Scientist: The target is a Mutator family transposase from Bacteroidota, or possibly one domain of it: MKESKKEIELWLKKDLEEHYLVLYIDATFVHTRRDNSVKKEGYFTILGIKEEGTREVLTIVNHPTEGALLWQQELESLKTRGVKSIGLVVSDGLTSIENASAKVFPNAKHQLCVVHFKRNILAVFPRTKRVEIAIELKKIYQVETKSTTPIASFEKLINFVQKRESKYPSIKSFKNERNIAYTILILNLLE

The starting design is a 64-residue minibinder: QESLIERIKEALKKARSSGGPPSIEIIIELLELLVEVMMSGDKSPEVQKLMKEAIKFLKKFFSN

This is the structural model for those sequences.
């Protein structure tokens, strides 16, 4: 236990690479039972993809709530540790993370994580319809055994969104063709 | 007036000829070009083959 805390503290101060291709920013919430109560504790990780494609966990922080200033502080600490540039920031689409990354690394592109894209688009629909909708989306994402090209998947997802705009107006936030194309491209890269 | 296809070929050529890891700028440029091709709707066999080639090259930088 003491050795683990010291290792974490040293690791959080460790010098980093100057350039990262991708930063993945993700939040994990853990339910902890304490004194007959259950609490949610947020653990936010920053995972870096180096120029040569290898992965490195850059930081893990415990934040009870998210905030742009907290994320800005964590991203600024990466600069103190040597980071100069980021190609792409991938996150869960929280405005606080996007705002913080734009302030600290203004040249980085920002893109929604595929996992969060899937969750956010499902959240447009009533809970009773989400299994049905997830099945439809699965066919688009190439989970089916059939050969599907990235261009075909892109067109299917565009049509999926367009078809539902009148009944589910909040799906308009997923209408951006560039975000859809990026999502499909990243799905193909992860397989 | 270079086509998207020729721009992707040139970006791949630069990425492969760097002698070491390609620069972050080249990798991001290639991603952006592939996004543009997807939005263009070009389904020709040449585009399909080129996208497969570019995706295969890029996978080492984005794998889980």
């Amino acid at each position: 236990m003491k050795e683990s805390k010291k290792e974490i503290e040293l690791w959080l101060k460790k010098d980093l690479e100057e350039h990262y291709l991708v930063l993945y920013i993700d939040a994990t919430f853990v339910h902890t039972r304490r004194d007959n109560s259950v609490k949610k504790e947020g653990y936010f990780t920053i995972l870096g993809i180096k120029e040569e494609g290898t992965r490195e966990v850059l930081t893990i922080v415990n934040h009870p709530t998210e905030g742009a200033l907290l994320w800005q502080q964590e991203l600024e600490s990466l600069k103190t540790r040597g980071v100069k540039s980021i190609g792409l920031v991938v996150s869960d689409g929280l405005t606080s993370i996007e705002n913080a990354s734009a302030k600290v690394f203004p040249n980085a592109k920002h893109q929604l994580c595929v996992v969060h894209f899937k969750r956010n688009i499902l959240a447009v629909f009533p809970r009773t319809k989400r299994v049905e909708i997830a099945i439809e989306l699965k066919k688009i994402y190439q989970v089916e055994t059939k050969s599907t090209t990235p261009i075909a998947s892109f067109e299917k997802l565009i049509n999926f969104v367009q078809k539902r705009e009148s009944k589910y107006p909040s799906i308009k936030s997923f209408k951006n063709e560039r975000n859809i194309a990026y999502t499909i491209l990243i799905l193909n890269l992860l397989e | 007036q270079e086509s998207l296809i020729e721009r992707i070929k040139e970006a791949l050529k630069k990425a492969r000829s760097s002698g070491g890891p390609p620069s972050i700028e080249i990798i991001i440029e290639l991603l952006e070009l592939l996004v543009e091709v997807m939005m263009s709707g070009d389904k020709s066999p040449e585009v399909q083959k080129l996208m497969k080639e570019a995706i295969k090259f890029l996978k080492k930088f984005f794998s889980n």

Where do they meet?

Colleague: All the structures and outcomes here are computed predictions, with no experimental check. The binder's second and third helices cover a largely hydrophobic surface that includes target L21, P150, I151, Y182, L185 and L189. Binder E32 and K43 add salt bridges to target R178 and E155, respectively.

Scientist: Taking that design as the running best, what does E32→T do?

Colleague: Besides pairing with target R178, E32 in helix 2 lies against target Y182 and hydrogen-bonds to it. With threonine, the modelled interface deteriorates sharply. A hydrogen bond to Y182 survives, but the salt bridge and packing disappear, suggesting that glutamate's charge and reach matter.

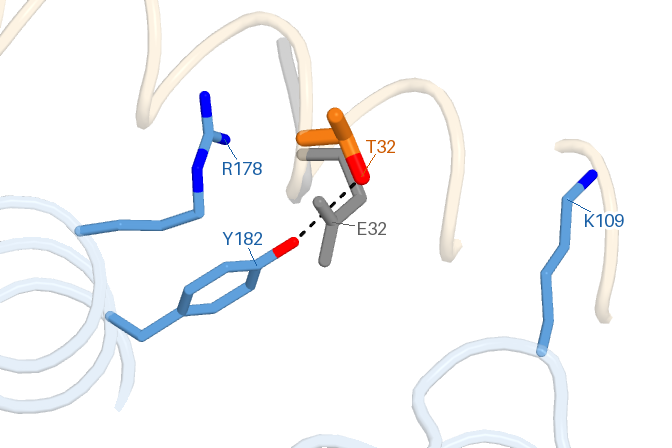
E32→T, with the old side chain gray, the new one orange, and target K109, R178 and Y182 blue. Dashes in these pictures mark polar contacts in a single prediction; only those that persist from model to model count as bonds in the text.

Scientist: And next door, L31→A?

Colleague: L31 rests against target L185. Predicted affinity is much lower, and the binder cannot be placed reliably, so there are no new contacts to interpret. Alanine may leave a hollow in the interface or in the binder itself.

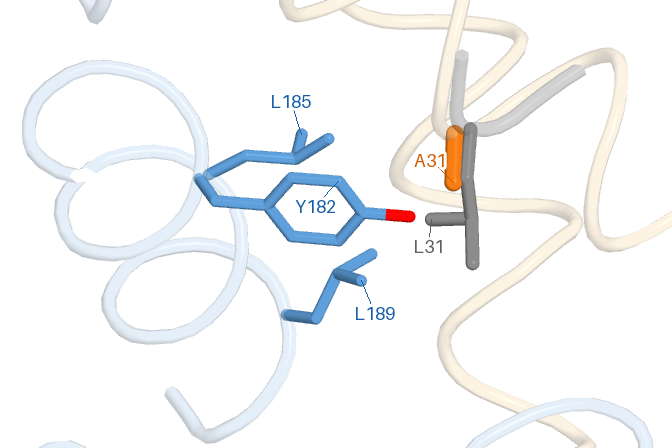
L31→A, overlaid on the earlier design's pose, with target Y182, L185 and L189.

Scientist: What about F61→L in helix 3?

Colleague: F61 touches target L21 and E52. The modelled interface deteriorates. Leucine keeps E52 but loses L21, so the larger ring probably spans them better. Elsewhere, binder M38 replaces I55 against target L185, and binder F62 picks up target L190.

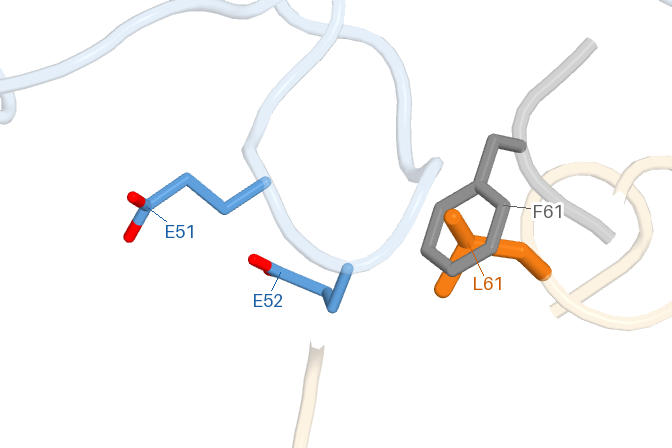
F61→L, with the old binder overlaid on the new pose, beside target E51 and E52.

Scientist: Back at position 31, how does L31→R fare?

Colleague: This again replaces the leucine against target L185. The variant falls far below the running best in predicted affinity. Its placement is uncertain too; a long, charged side chain is probably hard to accommodate in these hydrophobic surroundings.

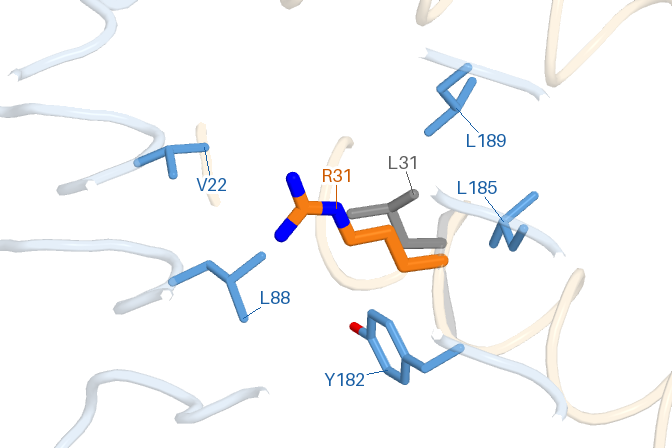
L31→R, overlaid on the earlier design's pose, with target V22, L88, Y182, L185 and L189.

Scientist: What happens with N64→E, at the binder's tail?

Colleague: N64 only grazes target R55 and L190. The modelled interface deteriorates greatly. Glutamate brushes target T54 and R55, and binder F62 gains target L190, but these small shifts do not explain the result.

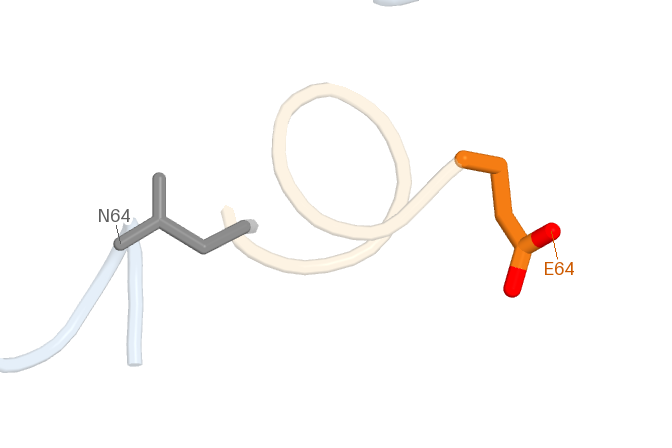
N64→E, with the old binder overlaid on the new pose and no target residue near enough to draw.

Scientist: And I24→Y in helix 2?

Colleague: I24 nestles among target H19, Y20, L21 and E51. Tyrosine gives much lower predicted affinity. It retains L21 and E51 and reaches target G87, but leaves H19 and Y20, while binder I55 loses target L185. The long, flat ring seems a poor match for the space isoleucine fills.

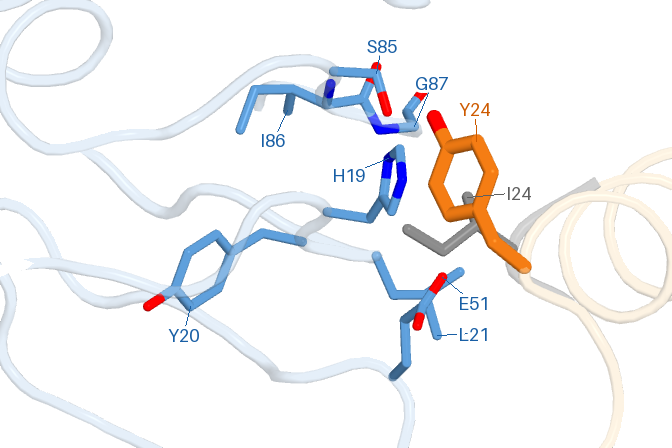
I24→Y among target residues including H19, Y20, L21, E51 and G87.

Scientist: How does L31→V compare with the running best?

Colleague: Here the leucine touching target L185 becomes a shorter hydrophobic residue. Predicted affinity is lower, though the drop is smaller than with alanine or arginine. Valine meets target Y182 instead, and binder F62 loses target L21. Together, these variants suggest that leucine's size, shape and nonpolar character all count.

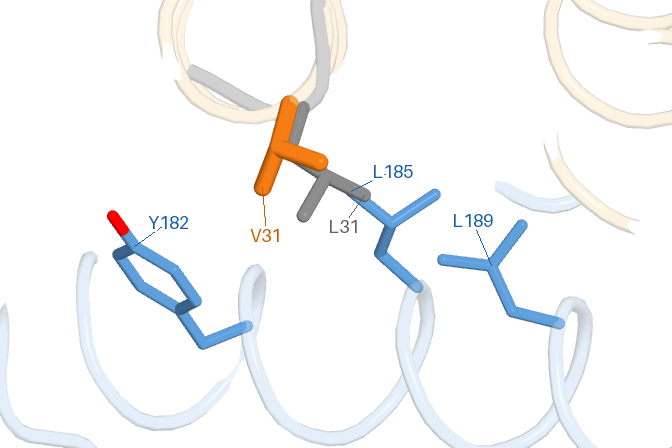
L31→V beside target Y182, L185 and L189.

Scientist: F62→Y adds a hydroxyl. What follows?

Colleague: F62, in helix 3, sits among target L21, V22, I186 and L189. There is a large deterioration in the modelled interface. Tyrosine merely skims L21 and L189, and binder F61 loses target L21 and E52. Burying a hydroxyl without a hydrogen-bond partner is costly, which may displace this end of the helix.

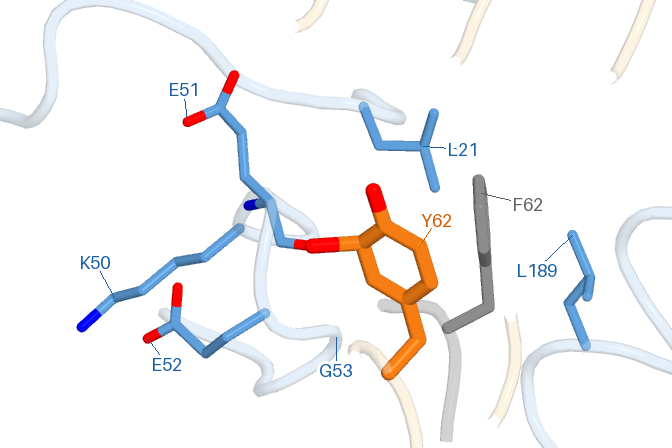
F62→Y, with the old binder overlaid on the new pose, near target L21, K50, E51, E52, G53 and L189.

Scientist: What does I27→K do?

Colleague: I27 leans on target L21 from helix 2. The substitution lowers predicted affinity. Lysine keeps that contact and hydrogen-bonds to the backbone of target E51, but binder F61 parts from target L21 and E52. The new bond apparently fails to repay the lost packing.

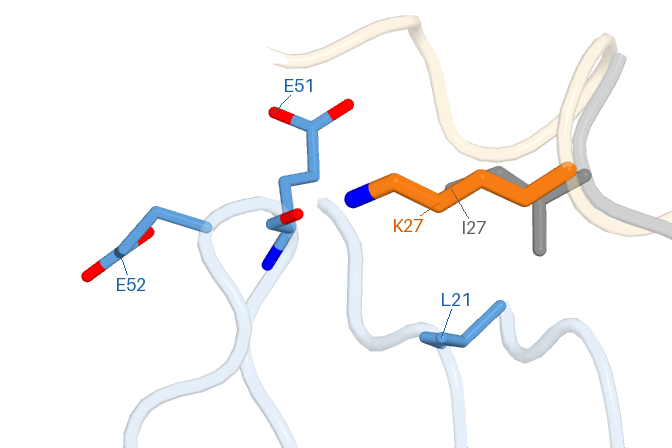
I27→K with target L21, E51 and E52.

Scientist: And I55→F in helix 3?

Colleague: In the starting design, still the running best, I55 contacts target L185, N188 and L189. The modelled interface improves, and this variant becomes the running best. Phenylalanine keeps those partners and extends to target V143 and P150, probably filling spare hydrophobic space. Binder M38 gains target L185 as binder L31 loses it, and binder F62 gains target L190.

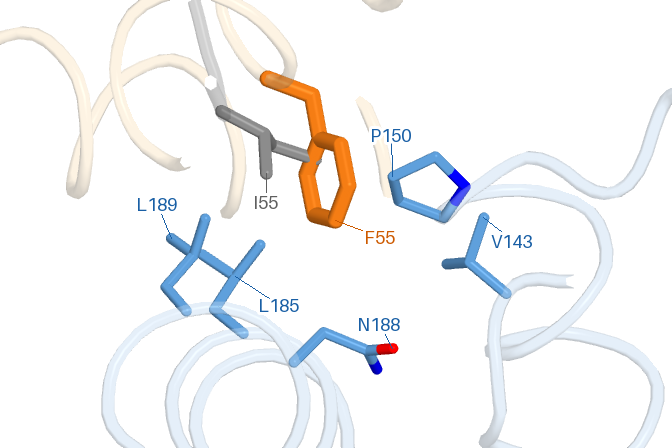
I55→F with target V143, P150, L185, N188 and L189.

Scientist: With F55 carried forward, what about I28→M?

Colleague: I28, in helix 2, now touches target L21, G87 and K109. Predicted affinity is about the same, so isoleucine stays. Methionine exchanges L21 for target L88, and binder F61 gains target E51, in what looks like an even trade.

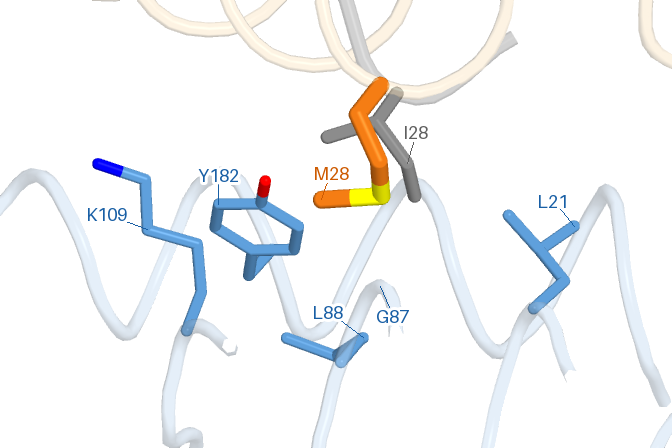
I28→M with target L21, G87, L88, K109 and Y182.

Scientist: And V35→T, further along that helix?

Colleague: V35 lies against target A181 and Y182. The modelled interface deteriorates severely. Threonine, similar in shape, keeps both contacts, but binder E32 loses its packing and hydrogen bond with Y182 and gains a salt bridge to target K109. The added hydroxyl may upset the arrangement around Y182.

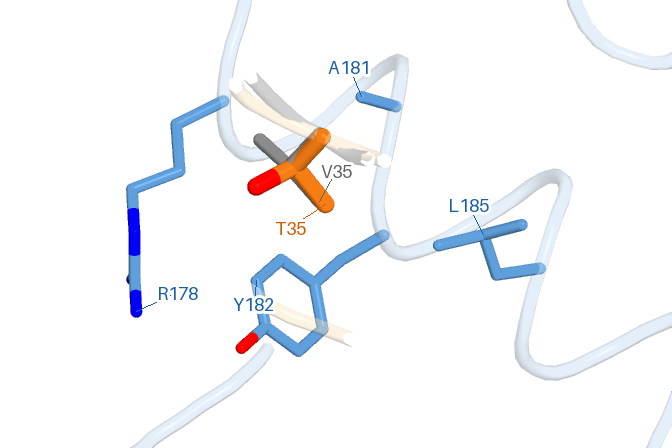
V35→T with target R178, A181, Y182 and L185.

Scientist: What comes of V37→E?

Colleague: V37, also in helix 2, has only a glancing contact with target I151. The modelled interface is essentially unchanged, and the running best stands. Glutamate is just as peripheral, which may explain the tolerance, although binder K59 loses target L189.

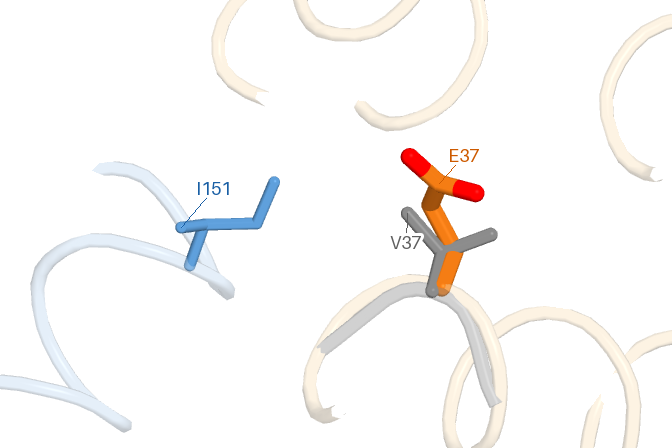
V37→E beside target I151.

Scientist: How about K43→R?

Colleague: K43, in the loop between helices 2 and 3, forms the salt bridge to target E155. Predicted affinity is higher, making this the running best, with F55 retained. Arginine keeps the bridge and also lies against target I151, though binder M38 loses target I184. Its broad guanidinium group probably lets it combine charge pairing with packing.

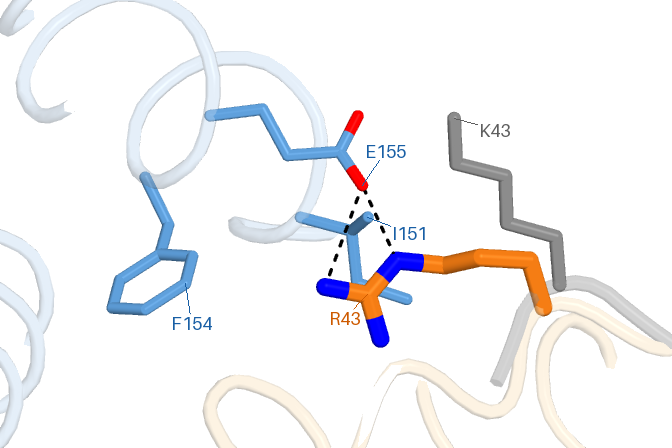
K43→R with target I151, F154 and E155.

Scientist: And K52→E on that background?

Colleague: K52 touches target T148 from helix 3. Predicted affinity holds roughly level, and the substitution is not kept. Glutamate makes no consistent target contact, so the lysine's contact probably contributes little.

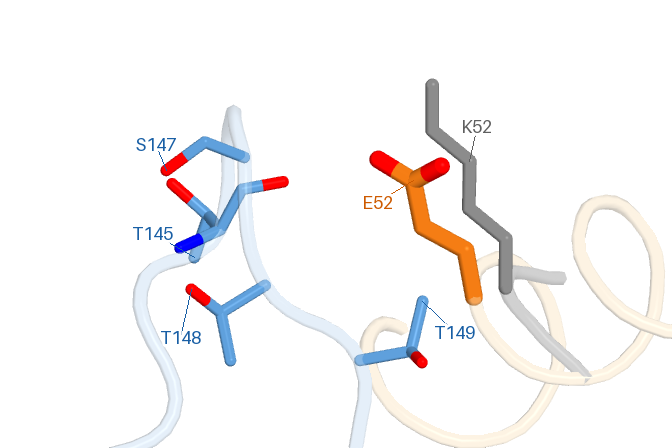
K52→E with target T145, S147, T148 and T149.

Scientist: Which design is best overall?

Colleague: The one carrying I55→F and K43→R. Its interface is confidently modelled and greatly improved over the start. Its sequence is: QESLIERIKEALKKARSSGGPPSIEIIIELLELLVEVMMSGDRSPEVQKLMKEAFKFLKKFFSN

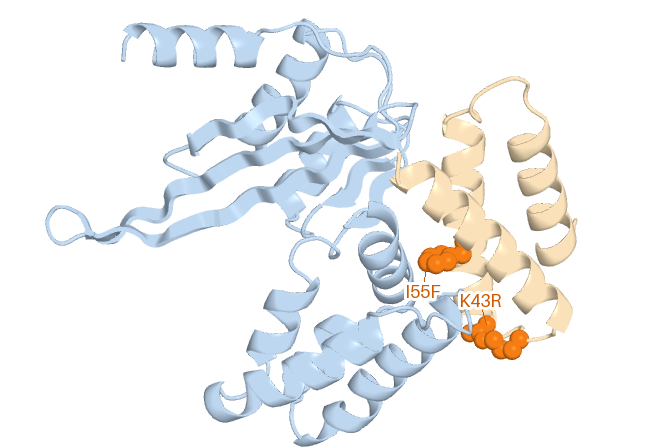
The final complex, with the target pale blue, the binder pale orange, and the side chains from I55→F and K43→R as orange spheres.

Scientist: So what does this target want from a binder?

Colleague: The predictions favor a closely fitted hydrophobic face. Around target L21, that means binder isoleucines at 24 and 27 and phenylalanines at 61 and 62. Near target Y182 and L185, it means leucine at 31, valine at 35 and phenylalanine at 55, reaching toward target V143 and P150. The evidence for L31 comes only from designs without F55. The favored charges are glutamate at 32, for target R178 and Y182, and arginine at 43, for target E155 and I151.

Binder positions 28, 37 and 52 each tolerate the one substitution tried. The predictions argue against shortening 31, 32 or 61, putting positive charge at 27 or 31, and introducing tyrosine at 24 or 62 or threonine at 35. Glutamate at 64 is also disfavored, for no clear reason. They favor substitutions that keep a residue's existing partners and add packing, without dislodging the neighboring aromatic rings.